# A nanobody against the helical face of a bacterial toxin

A glutamate stands out on one helix of this target, an acidic side chain set among a leucine, a valine and a phenylalanine, with a lysine and an arginine further along on either side. The protein is the cytotoxic translational repressor of a toxin-antitoxin stability system from Candidatus Desulfovibrio trichonymphae, or possibly one domain of it.

Target sequence: MWTVKIHKKVKKTLKAPPVPVQKAVELLTFELRAGGPVAGTWPNYGKLGDNKHHCHLKKGKPAYVAVWLEVKKETQTIEVTYVGTHGKAPY

Starting nanobody: QVQLVESGGGLVQAGGSLRLACIASGRTDSIHAVAWFRQAPGKEREFVAAITVLTERTYYGESVKGRFTISRDNAKNTVYLQMNRLKPEDTAVYFCAATLPYSEDLRNENVYAFWGQGTQVTVSS

Folding the sequences together gives this model.
Amino acid sequence: MWTVKIHKKVKKTLKAPPVPVQKAVELLTFELRAGGPVAGTWPNYGKLGDNKHHCHLKKGKPAYVAVWLEVKKETQTIEVTYVGTHGKAPY
Amino acid sequence: QVQLVESGGGLVQAGGSLRLACIASGRTDSIHAVAWFRQAPGKEREFVAAITVLTERTYYGESVKGRFTISRDNAKNTVYLQMNRLKPEDTAVYFCAATLPYSEDLRNENVYAFWGQGTQVTVSS
Repeated sequence: MWTVKIHKKVKKTLKAPPVPVQKAVELLTFELRAGGPVAGTWPNYGKLGDNKHHCHLKKGKPAYVAVWLEVKKETQTIEVTYVGTHGKAPY
Repeated sequence: QVQLVESGGGLVQAGGSLRLACIASGRTDSIHAVAWFRQAPGKEREFVAAITVLTERTYYGESVKGRFTISRDNAKNTVYLQMNRLKPEDTAVYFCAATLPYSEDLRNENVYAFWGQGTQVTVSS
């Protein structure tokens, strides 16, 4: 199993998205914990460079996305660094 | 493993209030949700309330909606159930429960893997 951490700035904003997005974040973090950083079944999943991944959390507008880092430690750790609208995503 | 300890039960008059606490210890970093269930003598166990750890979404049973509030203190790994305007019908043993695996059906007692010992709440008329 993988450890999934949520960055402090993300924790502060997790209640703001619509409920369907909040449920998607919960499901995504569960799947990352169980299967690691590659989430190929999620909409628009892709790598953004070294150990950085993203996907869309719902279809339609506004688009919501998540970004996470694969922390290269023997602890198998992922950190979710962004949850929010696509327009403000750090990529 | 996860251990859950309830506190705050007791005897209270109808119309009164109690606050239950559920303190989690052990491998708490992967808990998905914490819930309260209750069981009165001769009745099936009933869903009371649940809260998701990550997003703090809350769910309530119909019989307690508007009177009970579930909340969480991240720093203390503690989930509270604030029970207001208590009725004799609220008399039951109250159990805290936690899931590790994700589930969308948080009202279903069968998705909860870890359970506390229960705390008695008695509401007198």

Residues are numbered sequentially along each chain, without an antibody numbering scheme. Every structure and outcome here comes from computation, and no affinity is measured.

The glutamate is the target's Glu26. In the starting model, the binder surrounds it with His32 from CDR1, Thr52, Leu54, Thr55 and Arg57 from CDR2, and Tyr102 from CDR3. Each round mutates the working design, the best so far, and is judged against it.

## The helix beneath CDR2 and CDR3

In round 1, the binder with p.Tyr102Phe is predicted to underperform the working design. Both rings lie against the target's Glu26, Leu27 and Phe30, so removing the hydroxyl changes little locally. The losses appear in CDR2, where Leu54 leaves the target's Leu14 and Glu26, and Thr55 leaves its Gln22. A small change in seating may be responsible. We keep the starting design.

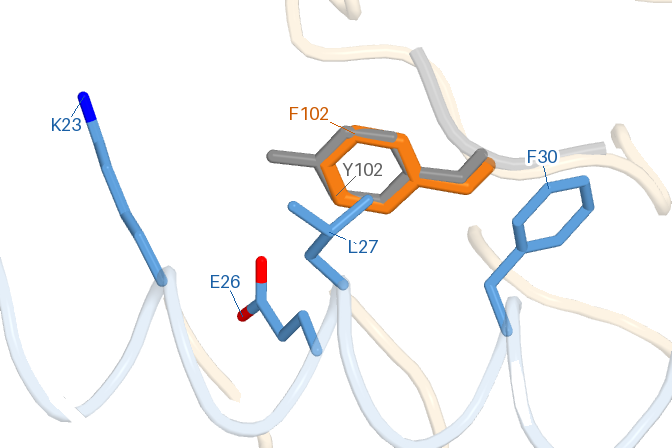
The p.Tyr102Phe site with target Glu26, Leu27 and Phe30; in close-ups the old side chain is gray, the new one orange and the target's residues blue. Here and below, any dashes link polar atoms that lie close in one sampled model; only those that persist from model to model count as bonds in the text.

Once p.Asp29Trp, p.Leu54Phe and p.Pro101Met are in the sequence, in round 2, predicted affinity is far lower. The binder's Asp29 has no steady partner, its Leu54 touches target Leu14 and Glu26, and its Pro101 only grazes target Phe30. The variant cannot be placed reliably. All the replacements add bulk, but we cannot assign the damage to any one.

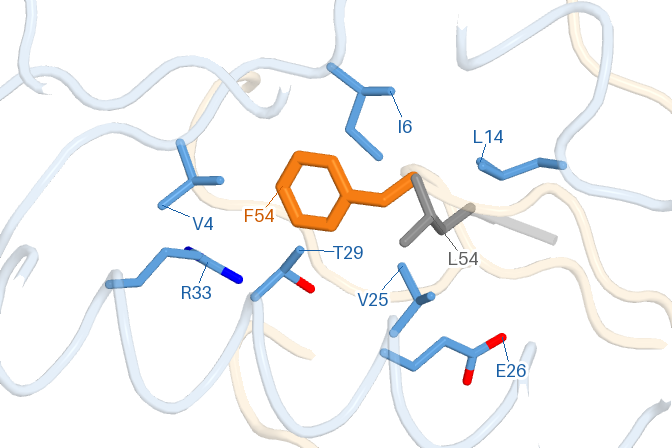
The p.Leu54Phe site with target Leu14, Val25, Glu26 and Thr29.

Carrying p.Leu54Glu and p.Tyr102Leu, the round 3 binder is expected to attach much less firmly. No trustworthy complex emerges. Position 54 would bring a carboxylate close to the target's own Glu26, while position 102 gives up the ring that covers target Leu27 and Phe30. Either could plausibly be costly.

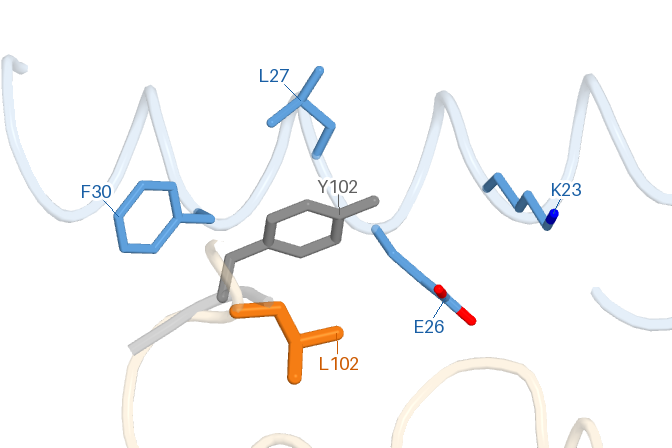
The p.Tyr102Leu variant laid onto the earlier pose, with target Glu26, Leu27 and Phe30.

Round 4 combines p.Asp29Glu, p.Leu54Tyr and p.Pro101Ala, and the computed consequence for complex formation is a large loss. The binding orientation is again uncertain. A tyrosine may fit poorly where leucine meets target Leu14, and removing proline may loosen CDR3, but the round separates neither idea from the change at binder position 29.

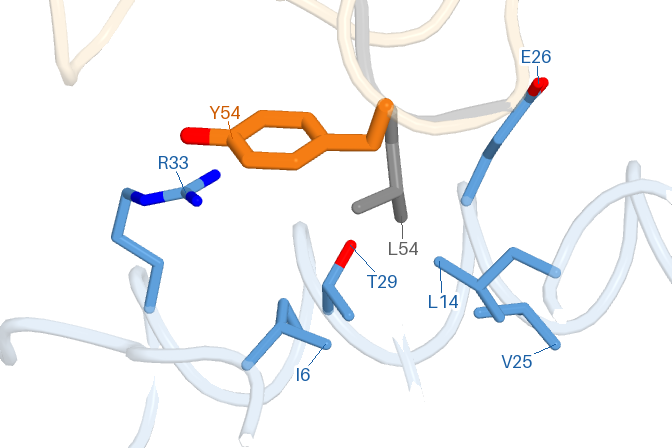
The p.Leu54Tyr variant superposed on the earlier pose, with target Leu14, Val25, Glu26 and Thr29.

## Charged side chains around the site

Applied together in round 5, p.His32Arg and p.Arg57Lys yield a far looser binder in the prediction. The binder's His32 rests against target Glu26, and its Arg57 forms a salt bridge with that glutamate despite lying near the like-charged target Lys23. The variant has no dependable pose, so offering positive charge to Glu26 is apparently not enough.

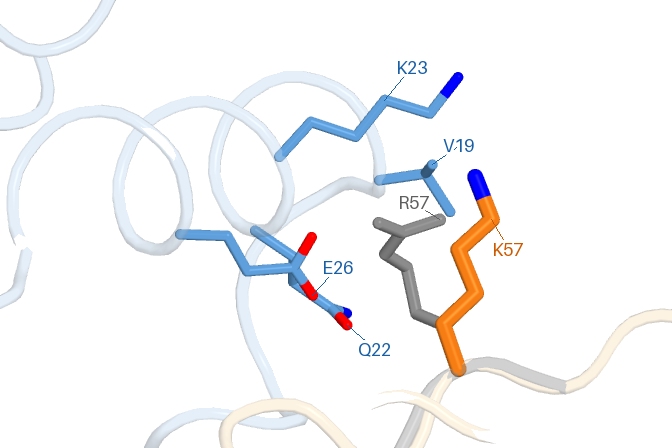
The p.Arg57Lys variant laid onto the earlier pose, with target Gln22, Lys23 and Glu26.

For round 6, the model suggests that p.Glu104Thr leaves affinity much lower than before. This CDR3 glutamate has no steady target contact, yet replacing it alone leaves the docking unresolved. The contacts do not explain this; an effect on loop shape or long-range charge attraction is possible.

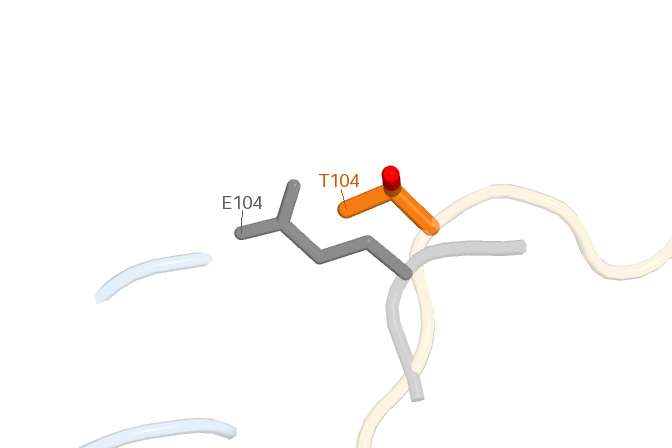
The p.Glu104Thr site, with no target residue close enough to be drawn.

## The tip of CDR2

In round 7, the binder with p.Leu54Pro, p.Thr55Val and p.Tyr102Ala is predicted to fall far short of the working design. It finds no convincing placement. Proline constrains the CDR2 backbone, valine lacks the hydroxyl with which Thr55 can hydrogen-bond to target Glu26, and alanine cannot cover the helix as a ring does. Their separate costs are unknown.

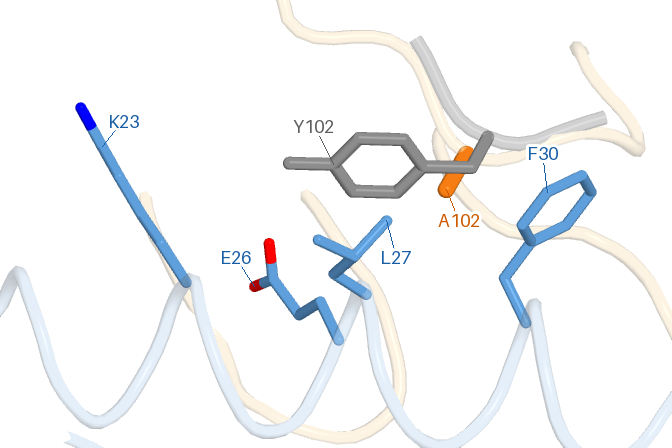
The p.Tyr102Ala variant overlaid on the earlier pose, with target Glu26, Leu27 and Phe30.

With p.Leu54Ile and p.Tyr102Ile in place for round 8, computed affinity drops steeply. Both positions stay hydrophobic, yet their old contacts, with target Leu14 and Glu26 and with target Glu26, Leu27 and Phe30 respectively, give way to an uncertain pose. Shape probably matters, though this pair cannot tell us at which position.

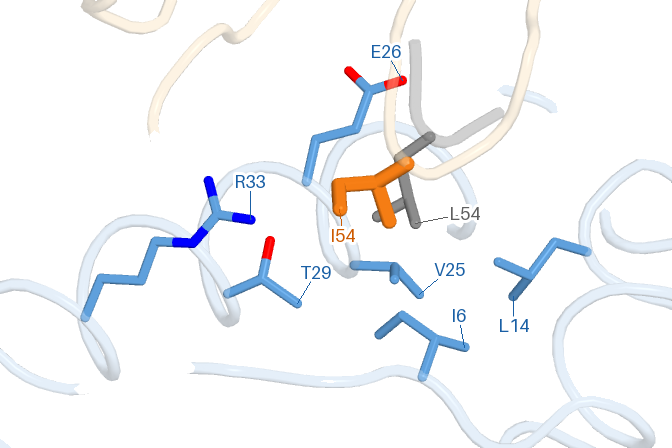
The p.Leu54Ile site with target Leu14, Val25, Glu26 and Thr29.

Carrying p.Thr55Trp alone, the round 9 binder is expected to hold the target less firmly. The binder's Thr55 sits against target Gln22 and Glu26 and hydrogen-bonds to the latter. Tryptophan removes that hydroxyl and needs much more room, a likely reason why the variant cannot be docked with confidence. The starting sequence remains the working design.

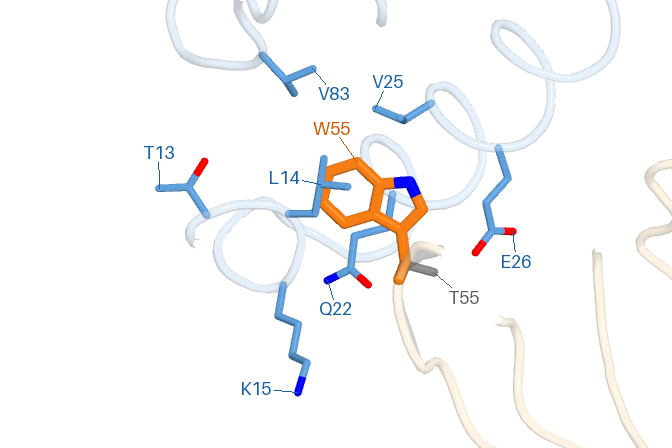
The p.Thr55Trp variant laid onto the earlier pose, with target Leu14, Lys15, Gln22 and Glu26.

## CDR1 and CDR3 on either side of the site

Round 10 introduces p.Ser30Leu, and the modelled effect on complex formation is a gain. The binder's serine touches only target Arg33, whereas leucine also reaches target Met1. A longer nonpolar side chain plausibly suits the methionine and the aliphatic stem of the arginine. Elsewhere, binder Leu54 picks up target Thr29, and binder Pro101 settles against target Phe30. This becomes the working design.

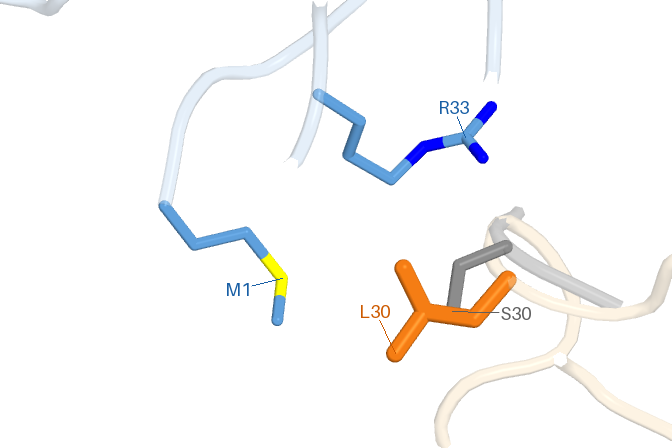
The p.Ser30Leu site with target Met1 and Arg33.

In round 11, p.Val34Met, p.Pro101Thr and p.Glu104Ser give a much weaker predicted binder. The binder's Val34 has no steady target contact, but its Pro101 now meets target Phe30, and its Glu104 now forms a salt bridge with target Lys23. Losing the proline ring or the charge could explain why no reliable complex results, although the methionine may contribute.

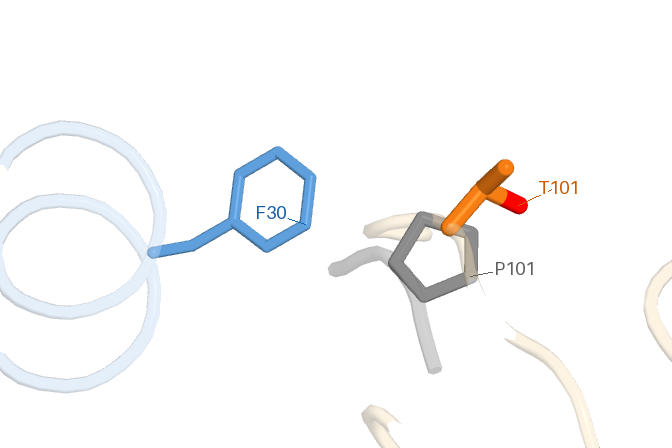
The p.Pro101Thr site with target Phe30.

The model suggests that p.Tyr102Phe with p.Glu104Thr, in round 12, leaves affinity far below that of the working design. The pose is undetermined, so we cannot see whether the ring stays on the helix. Threonine cannot keep the salt bridge to target Lys23, and each mutation has already scored poorly alone in the starting sequence.

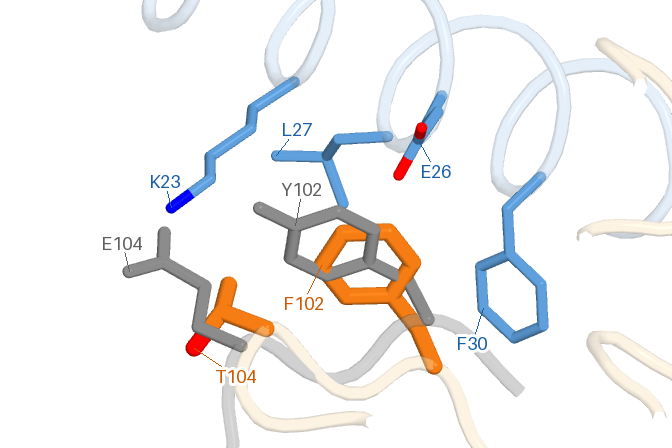
The p.Tyr102Phe and p.Glu104Thr sites with target Lys23, Glu26, Leu27 and Phe30.

The round 13 binder, with p.Leu30Gln, p.His32Glu and p.Leu54Phe, is predicted to underperform by a wide margin. No pose is credible. Glutamine makes the contact with target Met1 polar, and glutamate puts like charge by target Glu26. Phenylalanine must fit where binder Leu54 now nestles among target Ile6, Leu14, Val25, Glu26 and Thr29. Any of these could hurt.

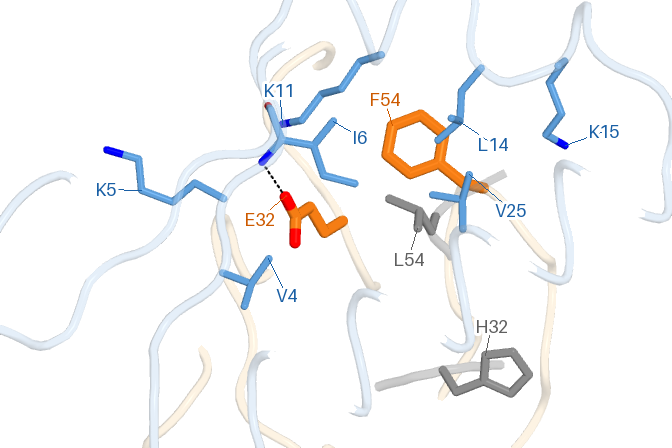
The p.Leu54Phe and p.His32Glu mutations, with target residues including Ile6, Leu14 and Val25.

## The surroundings of target Glu26

Once round 14 adds p.His32Asp, p.Thr55Ser and p.Arg57Thr, expected affinity is far lower. The variant has no well-defined placement. Serine keeps a hydroxyl, but the binder gains an acid near target Glu26 while losing its salt bridge to that residue, so repulsion is a reasonable suspect.

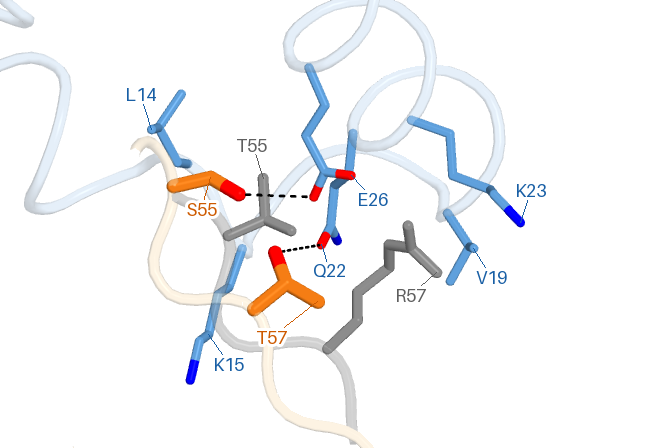
The p.Thr55Ser and p.Arg57Thr sites with target Gln22, Lys23 and Glu26.

Carrying p.Arg57Leu and p.Tyr102Phe, the round 15 binder is predicted to attach far less firmly. Binder Leu57 touches target Gln22 and Glu26, shedding both the salt bridge and the repulsion from target Lys23, while Phe102 keeps the tyrosine's partners. The backbone of binder Asp29 gains a hydrogen bond to target Arg33, and binder Thr55 reaches target Leu14. However, His32 loses target Glu26, and Leu54 loses target Leu14 and Val25. The gains apparently fail to compensate, and the round 10 design stays.

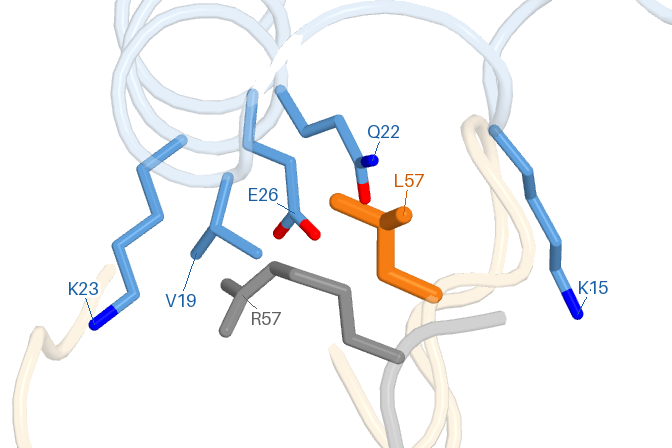
The p.Arg57Leu site with target Gln22, Lys23 and Glu26.

Round 16 brings p.His32Phe, p.Arg57Leu and p.Ala113Gln, and the computed result for complex formation is a gain. The pose shifts. Binder position 32 moves from target Glu26 to target Phe30, a natural partner for an aromatic ring. Binder Leu57 lies against target Leu14, Lys15, Gln22 and Glu26, while position 113 makes no steady contact before or after.

The backbone of binder Asp29, Leu30 and Ile31 now hydrogen-bonds to target Arg33. In exchange, Thr52 loses its hydrogen bond to target Glu26, and Leu54 leaves target Ile6 and Leu14. The new seating may be what accommodates Leu57, but no mutation can be credited separately. All three are carried forward.

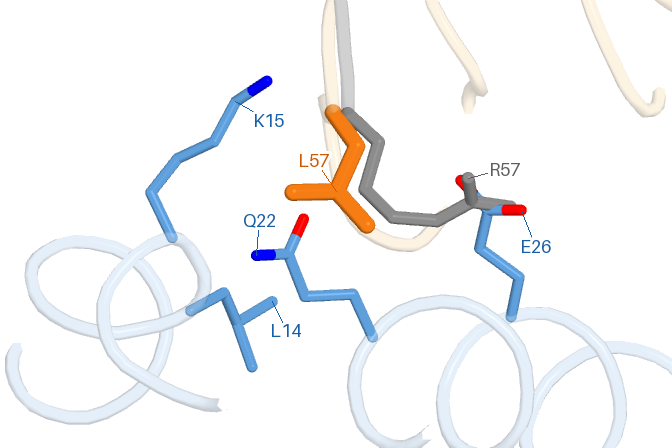
The p.Arg57Leu site, with the old binder laid onto the new pose, beside target Leu14, Lys15, Gln22 and Glu26.

Applied in round 17, p.Leu54Ile and p.Tyr102Phe yield a tighter predicted binder. Isoleucine keeps the leucine's contacts with target Thr29 and Arg33 and adds target Val4, while Phe102 still covers target Glu26, Leu27 and Phe30. Binder Thr52 and Thr55 regain hydrogen bonds to target Glu26, and binder Glu104 meets target Lys23. Meanwhile Thr55 lets go of target Val25, and Leu57 of target Gln22.

Both mutations appear earlier in losing variants, so their value probably depends on the shifted pose and their companions. The pair enters the working design.

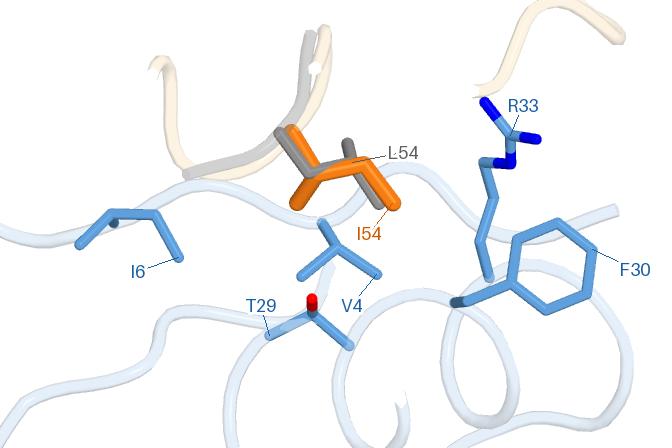
The p.Leu54Ile site with target Val4, Thr29 and Arg33.

For round 18, the model suggests that p.Ile31Leu, p.Thr55Asn and p.Tyr59Glu leave affinity lower than before. Binder Leu31 preserves the backbone bond to target Arg33, and Asn55 hydrogen-bonds to both Glu26 and Thr29 of the target. Binder Phe32 also gains target Glu26, and Glu104 a backbone bond with target Lys23. But Tyr59's hydrogen bond to target Glu26 disappears, and Glu59 only brushes target Lys23. Trading a donor for an acid may outweigh the additions, though that change is not isolated. The mutations are dropped.

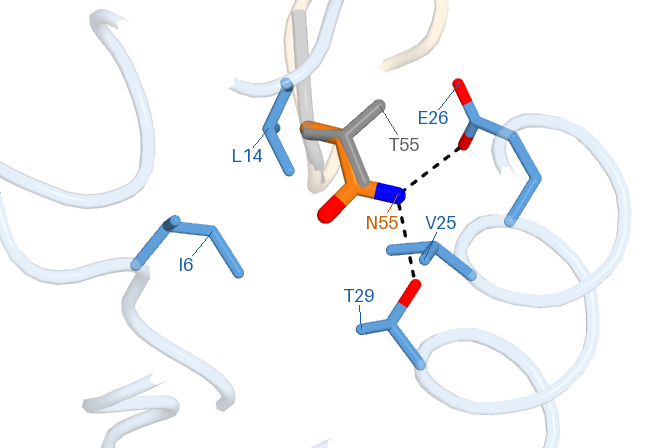
The p.Thr55Asn site with target Leu14, Glu26 and Thr29.

## The whole interface

The best design is that of round 17, carrying p.Ser30Leu, p.His32Phe, p.Leu54Ile, p.Arg57Leu, p.Tyr102Phe and p.Ala113Gln. It is predicted to bind far better than the start, with a confidently modelled interface.

Final sequence: QVQLVESGGGLVQAGGSLRLACIASGRTDLIFAVAWFRQAPGKEREFVAAITVITELTYYGESVKGRFTISRDNAKNTVYLQMNRLKPEDTAVYFCAATLPFSEDLRNENVYQFWGQGTQVTVSS

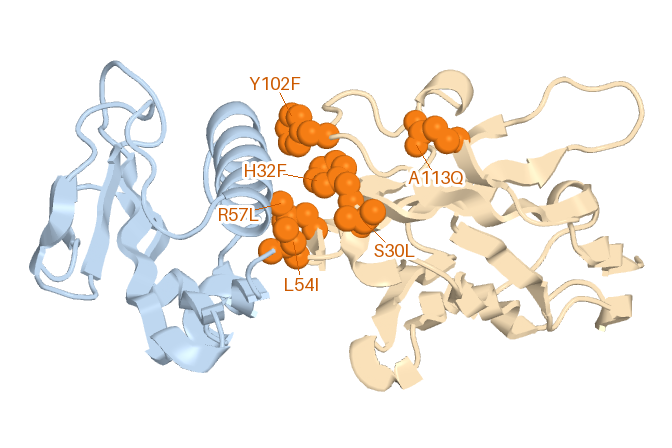
The whole final complex, with the target pale blue, the binder pale orange and side chains that differ from the start as orange spheres.

The predictions favor meeting target Glu26 with neutral hydrogen-bond donors, here binder Thr52, Thr55 and Tyr59; a salt bridge to it is dispensable in the final pose. Around it they favor nonpolar side chains: binder Leu30 against target Met1, Ile54 against target Val4 and Thr29, and Leu57 against target Leu14 and Lys15. Aromatic rings at binder positions 32 and 102 cover target Phe30, with the latter also reaching target Leu27.

At the edges, the favored design offers CDR1 backbone to target Arg33 and the backbone of binder Thr58 to target Lys15. Binder Glu56 pairs with target Lys11, and binder Glu104, near target Lys23, is best retained.

The predictions argue against tryptophan at binder position 55. Less directly, since the evidence comes from combined mutations, they disfavor new acids near target Glu26, aromatics at binder position 54, replacing binder Pro101 and losing the ring at binder position 102. Above all, they favor judging each mutation in its current pose, because the same substitution can belong to a loss in one background and a gain in another.